The target is a putative quinol monooxygenase from Acholeplasma.

Target sequence: MNKFSLFGKFTVQEGKRDSMVEILLEAASSMKNLLECEIYLVNTSKDEPNTVYVYEVWSNENAHQESLTLE

Starting nanobody (VHH), numbered sequentially along the chain: QVQLQESGGGLVQAGGSLRLSCAASGTTLSIKVVGWYRQAPGKERELVAGIARGDVTFYADSVKGRFTISRDNAKNTVYLQMNSLKPEDTAVYYCAVSRRFSASFLTNPAYWGQGTQVTVSS

Computed backbone of the complex, before any changes:
């Protein structure tokens, strides 16, 4: 059984990286009861002040796809 | 059902400007993550610009400083202002939206528009 993993790099408007992190952490929190979302990490580095990285691992691709449309 | 309608594409000389519009029905764009993407001939579709809650924006490096994404919540419409256009900006431009923010937003958002052609002549 292969996991479905995702990695993303976002370059955010200057001065708004913390706001983007908050948005991403709210998304992570909304998925904490979904067993299929196994990892959702938000990373920043002070060497890249406008960059946010996201790393996700899902048990299967269909579960991830369905989560994109959840109300 | 979610429907996205792009408009504003066309032919423009290098150095010129265009403003693309994405009008939505069946969804409320103000509470979602919305992006503009482009697909040039022979290339994969790439994110150009995105806007999230609180009008937090993000951009591809290739367009930063030249393109601006914005939103008019009263019209349920997202815009892409494209300035200082170059021939390499020639592509079909797509609007797309996801309810939930994910790393997949870079390549595979939940719902797509049908696209509008932008052609920049040298």
């Amino acid at each position: 059984m292969n996991k479905f993993s995702l990695f993303g790099k976002f370059t955010v408007q200057e001065g708004k990286r913390d706001s983007m992190v908050e948005i991403l952490l709210e998304a992570a929190s909304s998925m904490k009861n979904l067993l299929e979302c196994e990892i959702y990490l938000v990373n920043t580095s002070k060497d890249e002040p406008n960059t946010v990285y996201v790393y996700e691992v899902w048990s299967n691709e269909n579960a991830h796809q369905e989560s994109l449309t959840l109300e | 059902q979610v429907q996205l309608q792009e408009s504003g594409g066309g032919l423009v000389q290098a150095g010129g400007s265009l403003r693309l519009s994405c009008a939505a029905s069946g969804t409320t764009l103000s509470i979602k993550v919305v992006g503009w993407y482009r697909q040039a001939p022979g290339k994969e579709r790439e994110l150009v610009a995105g806007i999230a809650r609180g009008d937090v924006t993000f951009y591809a490096d290739s367009v930063k400083g030249r393109f601006t994404i914005s939103r008019d919540n009263a019209k349920n419409t997202v815009y892409l202002q494209m300035n200082s256009l170059k021939p390499e900006d020639t592509a079909v431009y797509y609007c797309a939206v996801s309810r939930r923010f994910s790393a997949s937003f870079l390549t595979n958002p939940a719902y797509w528009g049908q696209g509008t052609q932008v052609t920049v002549s040298s």

All structures and binding effects described here are computed, and none has been measured.

The first candidate changes serine 98 to tryptophan in the binder's CDR3, where the serine only grazes target Leu68. It scores far below the starting design, which remains the baseline. Trp98 finds no stable partner, while binder Arg99 loses its backbone hydrogen bond with target Leu68 and binder Tyr111 leaves target Thr69. The large ring probably disturbs the surrounding loop.

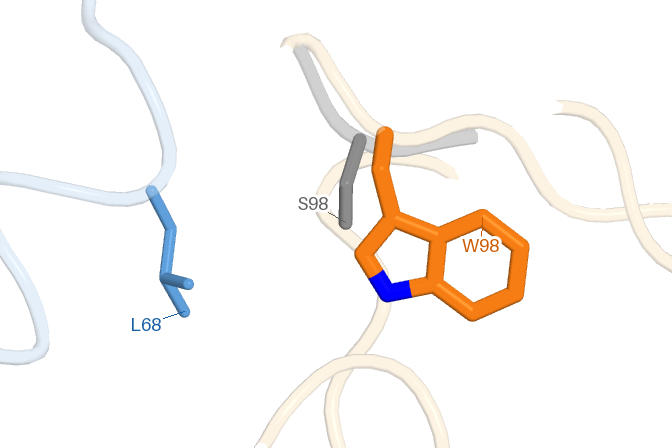
Serine 98 to tryptophan near target Leu68, with the old side chain in gray, the new one in orange and target residues in blue. These views use one predicted model apiece and draw its polar contacts as dashes; the text goes by what most predictions agree on, which may be fewer bonds.

The next mutation is threonine 57 to serine in CDR2, at a residue that hydrogen-bonds to target Gln13 through both backbone and side chain. It is predicted to strengthen binding and joins the baseline. Ser57 keeps those bonds, and binder Tyr111 gains one to the backbone of target Leu70. The local contacts do not explain the gain, though they suggest the methyl group is dispensable.

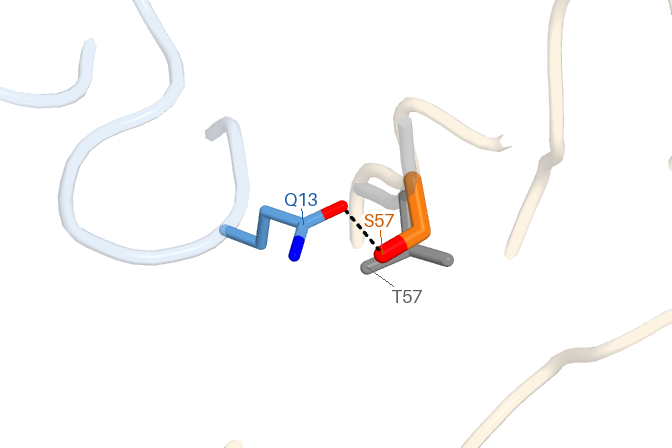
Threonine 57 to serine beside target Gln13.

Two CDR3 mutations follow together, arginine 99 to lysine and leucine 106 to isoleucine. Arg99 shares a backbone hydrogen bond with target Leu68 and rests against Thr69 and Leu70, while Leu106 lies on the target strand at Gly8 and Phe10. The pair scores above the baseline, and both are carried forward. Lys99 keeps the backbone bond and forms a salt bridge with target Glu71, and Ile106 adds contact with target Lys9. Either could account for the improvement.

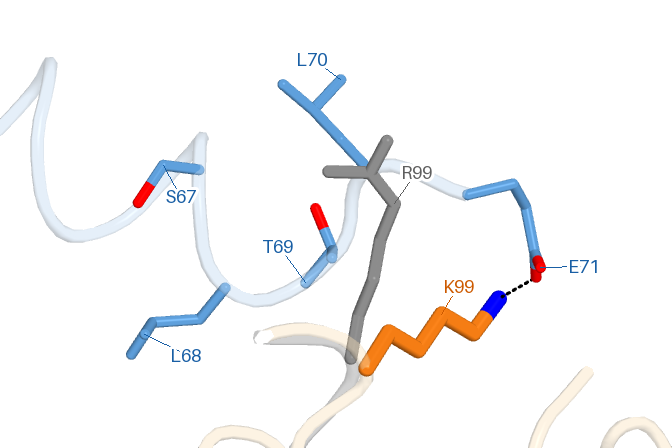
Arginine 99 to lysine alongside target residues Ser67 to Glu71.

Another CDR3 candidate combines arginine 100 to phenylalanine with phenylalanine 101 to leucine. Arg100 hydrogen-bonds to target Ser30, Leu68 and Glu71, and Phe101 sits among target Phe10, Met20, Ile23 and Leu24. Predicted binding weakens, so neither is kept. Phe100 touches target Ala27, Ser30 and Met31 but makes no hydrogen bonds, and Leu101 no longer reaches Ile23. Both the polar and the hydrophobic losses may contribute.

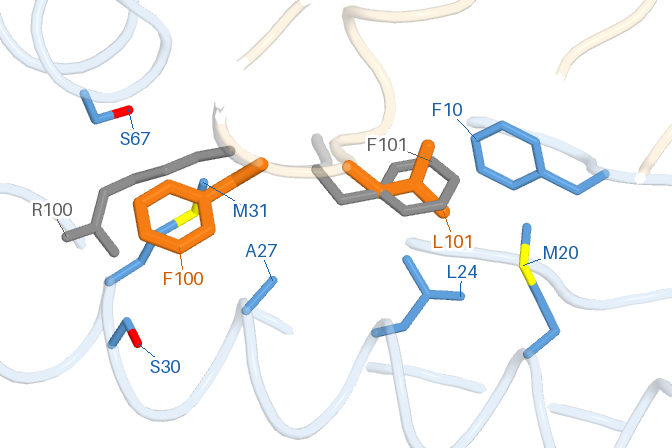
Arginine 100 to phenylalanine and phenylalanine 101 to leucine, with target Phe10, Met20, Leu24, Ser30 and Met31.

Changing lysine 99 to arginine reverses an earlier mutation, replacing the residue that bonds to the backbone of target Leu68 and pairs with Glu71. This candidate scores below the baseline, and lysine stays. Arginine also forms the salt bridge, but it now lacks the Leu68 bond, and binder Arg100 loses contact with target Leu70. Lysine's advantage therefore seems to lie in how the loop settles, since both residues carry the same charge.

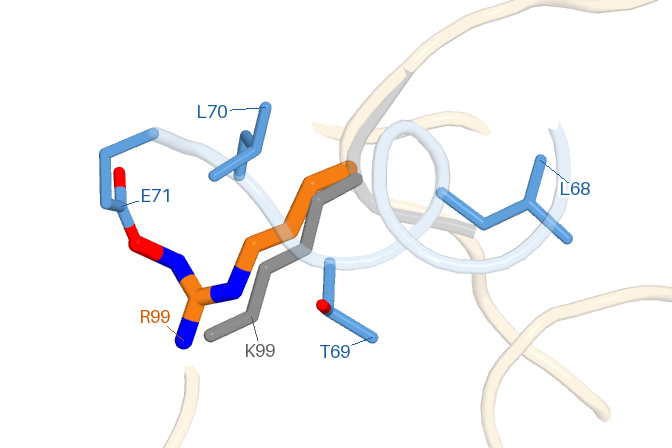
Lysine 99 to arginine next to target Leu68, Thr69, Leu70 and Glu71.

Alanine 110 to serine adds a hydroxyl to a CDR3 residue that leans on target Leu68. The mutation is predicted to weaken binding and is dropped. Ser110 makes only marginal contact with the leucine, and binder Lys99 loses both its Leu68 backbone bond and its contact with target Thr69. A polar group is probably a poor match for this small hydrophobic contact.

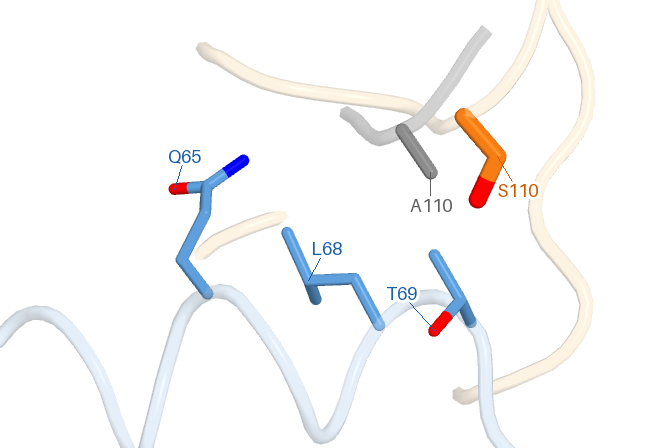
Alanine 110 to serine near target Gln65, Leu68 and Thr69.

Phenylalanine 101 to leucine is then tested alone, in the hydrophobic patch formed by target Phe10, Met20, Ile23 and Leu24. The result scores below the baseline, which keeps Phe101. Leucine retains the backbone hydrogen bond to target Tyr40 but misses Ile23, and binder Arg100 and Ser102 lose bonds to target Glu71 and Glu56, respectively. The aromatic ring likely fills the patch better and steadies its neighbors.

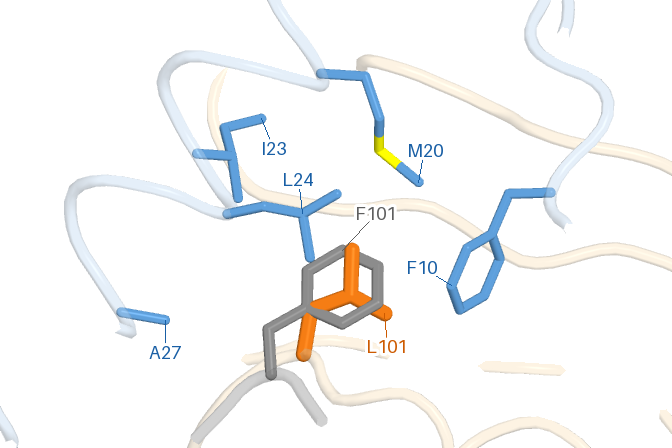
Phenylalanine 101 to leucine among target Phe10, Met20, Ile23, Leu24 and Ala27.

Serine 98 to leucine places an aliphatic side chain where the serine just brushes target Leu68. Binding is predicted to weaken sharply, and the serine is retained. Leu98 makes no lasting target contact. Binder Lys99 loses its bond with Leu68 and binder Arg100 its bond with target Ser30, and new polar contacts elsewhere do not compensate. As with tryptophan, the extra bulk appears to unsettle CDR3.

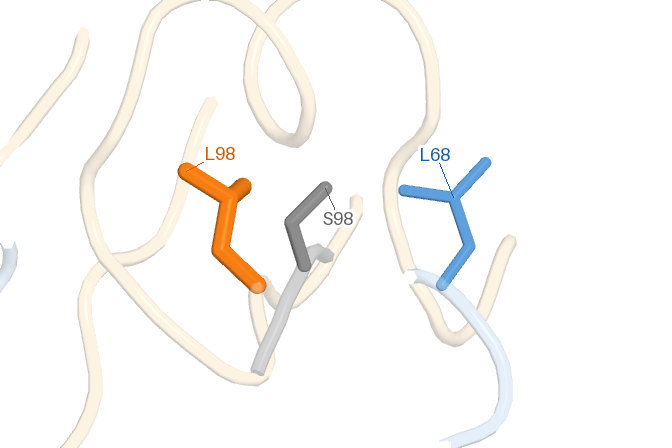
Serine 98 to leucine near target Leu68.

The next candidate pairs serine 57 to threonine, at the hydrogen bonds to target Gln13, with phenylalanine 101 to leucine, in the patch around target Phe10 and Met20. It scores far below the baseline and is set aside. Both residues keep their partners, this time including Ile23, but binder Arg100 and Ser102 again lose their bonds to target Glu71 and Glu56. The drop exceeds that for Leu101 alone, supporting a preference for serine at 57 that the contacts leave unexplained.

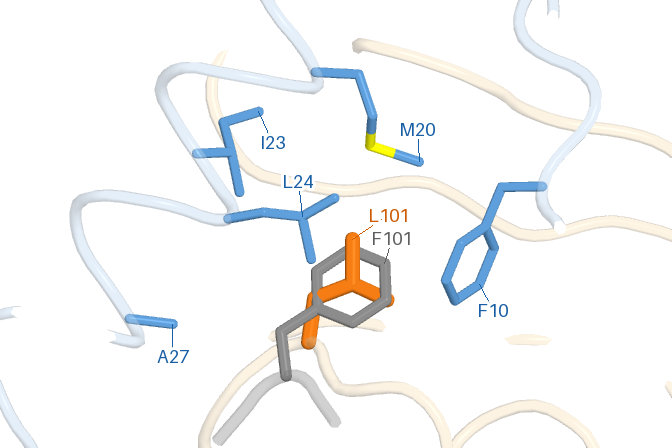
Phenylalanine 101 to leucine, with target Phe10, Met20, Ile23, Leu24 and Ala27.

In CDR2, phenylalanine 58 to alanine removes a ring that lies against target Phe10 and Met20. A large loss of binding is predicted, so Phe58 stays. Alanine still touches Phe10 but cannot reach Met20, and binder Arg100 loses its contacts with target Ser30 and Leu70. The shorter side chain probably leaves a gap in the hydrophobic surface that position 58 covers together with binder Phe101.

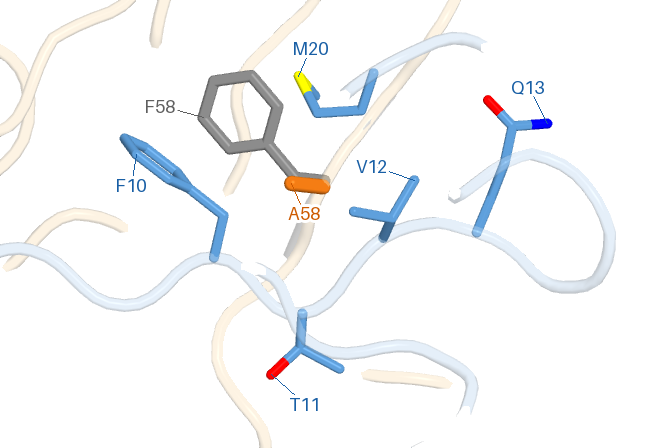
Phenylalanine 58 to alanine beside target Phe10 to Gln13 and Met20.

Lysine 99 to tyrosine replaces the residue that contacts target Leu68 and Thr69 and forms the salt bridge with Glu71. This candidate scores above the baseline and takes its place. Tyr99 has no salt bridge, but it preserves the Leu68 backbone bond and lies along target Thr69, Leu70 and Glu71. Broad ring contact combined with that bond appears to be worth more than the charge pair.

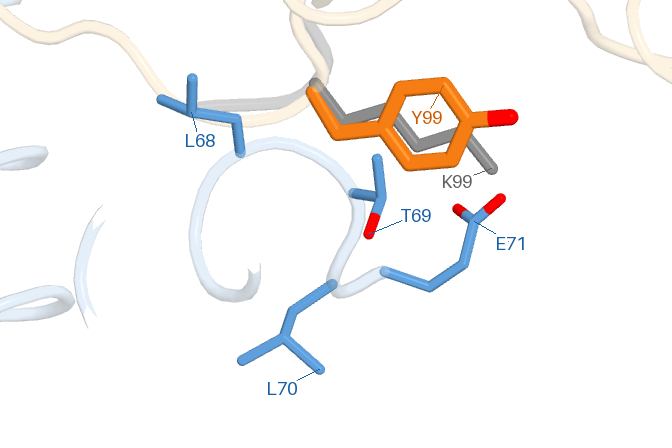
Lysine 99 to tyrosine along target Leu68, Thr69, Leu70 and Glu71.

Serine 57 to histidine is next combined with arginine 100 to valine. Ser57 bonds to target Gln13, while Arg100 now bonds to target Ser30 and the Leu70 backbone and also touches Met31. Together they are predicted to weaken binding greatly, and neither is adopted. His57 keeps the backbone bonds to Gln13 but trades the side-chain bond for simple contact. Val100 touches Met31 and Leu70 without any hydrogen bond. The lost polar contacts are a plausible cause, though the cost cannot be assigned to either site.

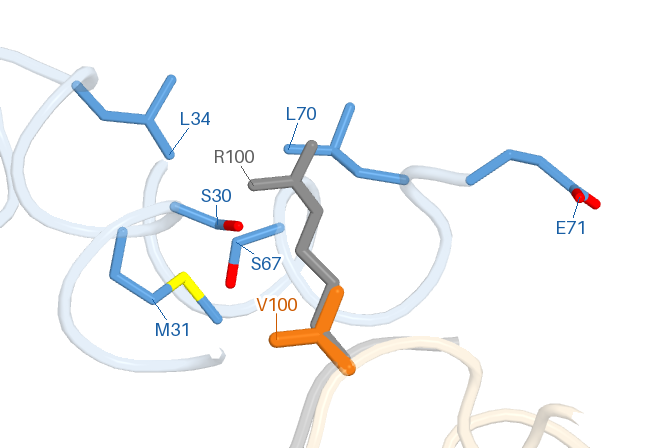
Arginine 100 to valine, with target Ser30, Met31, Leu34, Ser67, Leu70 and Glu71.

With tyrosine 99 to glutamine, a flexible amide replaces the ring that runs along target Thr69 to Glu71. The candidate scores below the baseline, leaving tyrosine in place. Gln99 touches only Glu71 and lacks the Leu68 backbone bond, and binder Arg100 loses its bonds to the backbones of target Ser30 and Leu70. Glutamine seems less able to hold this stretch of the target against the loop.

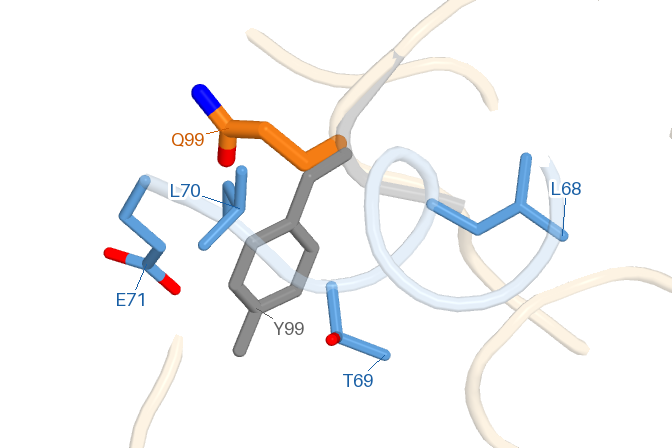
Tyrosine 99 to glutamine next to target Leu68 through Glu71.

Aspartate 55 to glutamate lengthens a CDR2 side chain that has only fleeting contact with target Gln13. The candidate scores about level with the baseline, which keeps the aspartate. Glu55 is just as peripheral, so the extra methylene probably has little to act on.

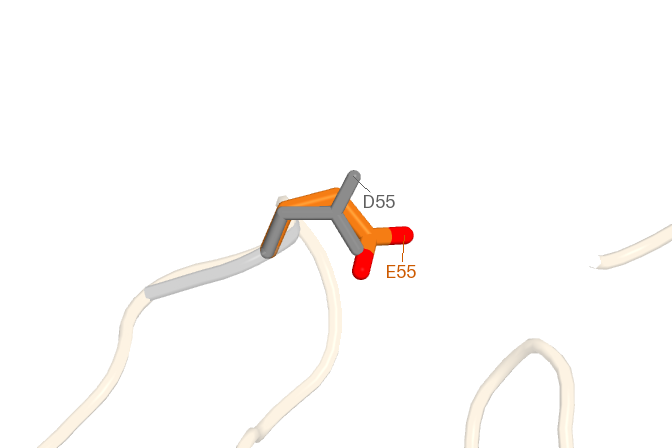
Aspartate 55 to glutamate, with no target residue close enough to be drawn.

Phenylalanine 58 to tryptophan enlarges the ring that meets target Phe10 and Met20. It scores far below the baseline and is not kept. Trp58 touches the same two residues, while binder Arg100 exchanges its bond to the backbone of target Ser30 for one to Ser67. These changes hardly explain so large a drop, but the result with alanine suggests that the site needs a closely matched size.

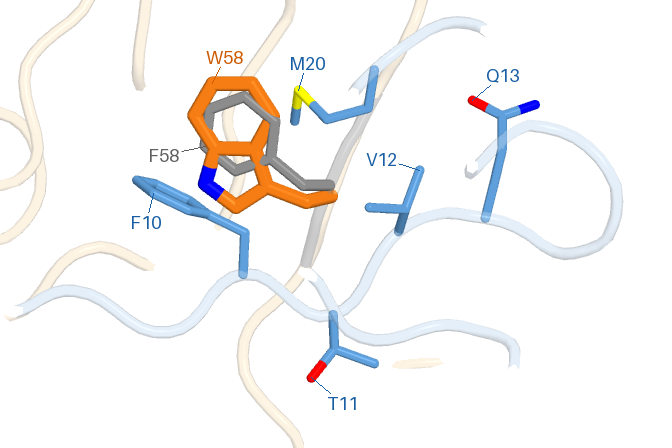
Phenylalanine 58 to tryptophan near target Phe10, Thr11, Val12, Gln13 and Met20.

A further candidate joins phenylalanine 58 to tyrosine, at the contact with target Phe10 and Met20, with serine 102 to phenylalanine, at a CDR3 residue that hydrogen-bonds to target Glu56 and His64. Predicted binding is much weaker, and the baseline stands. Tyr58 loses Phe10. Phe102 contacts target Met31, Glu56, Trp58 and Leu68 but gives up both hydrogen bonds, and binder Tyr99 loses its Leu68 backbone bond. A hydroxyl in a hydrophobic site and a bulky ring in a polar one could each be responsible.

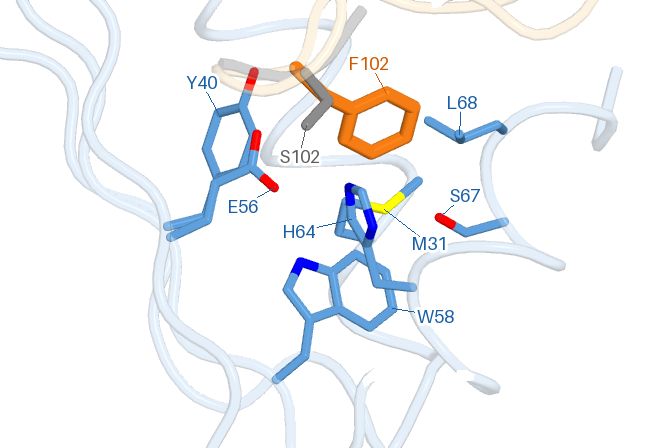
Serine 102 to phenylalanine among target Met31, Tyr40, Glu56, Trp58, His64 and Leu68.

The best design overall carries threonine 57 to serine, arginine 99 to tyrosine and leucine 106 to isoleucine. It scores far above the starting nanobody, and its interface is predicted with confidence.

Final sequence: QVQLQESGGGLVQAGGSLRLSCAASGTTLSIKVVGWYRQAPGKERELVAGIARGDVSFYADSVKGRFTISRDNAKNTVYLQMNSLKPEDTAVYYCAVSYRFSASFITNPAYWGQGTQVTVSS

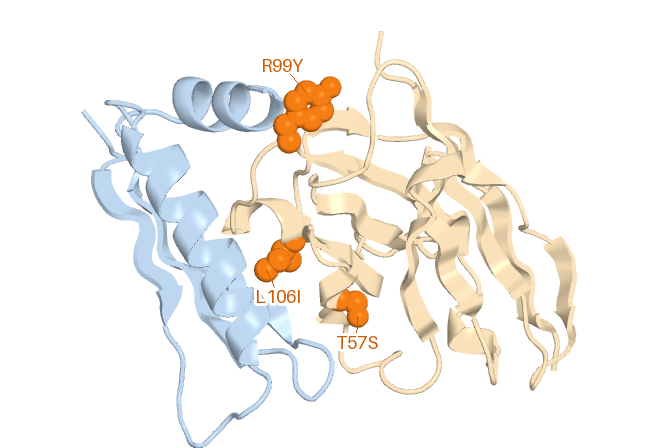
The final complex, with the target in pale blue, the binder in pale orange and the side chains that differ from the start as orange spheres.

The predictions favor a binder whose CDR2 and CDR3 jointly cover the hydrophobic surface of target Phe10, Met20, Ile23 and Leu24, with phenylalanine at both 58 and 101. Backbone hydrogen bonds frame this patch, from binder 57 to target Gln13, 59 to Thr11, 101 to Tyr40 and 103 to Glu56. Serine is preferred to threonine at 57. Along target Leu68 to Glu71, tyrosine does best of the residues tried at 99, with its backbone bond to Leu68 intact, and alanine suits the small nonpolar contact at 110. Binder Arg100 and Ser102 supply hydrogen bonds to target Ser30, Glu56 and His64, and Ile106 covers target Gly8 to Phe10, although these three binder positions are changed only alongside others.

The predictions disfavor bulk at binder position 98, a much smaller or larger side chain at 58, leucine at 101, arginine or glutamine at 99 and a hydroxyl at 110. Many of these also cost hydrogen bonds at neighboring residues, so the favored side chains are those that fit their own site while leaving the rest of CDR3 seated against the target.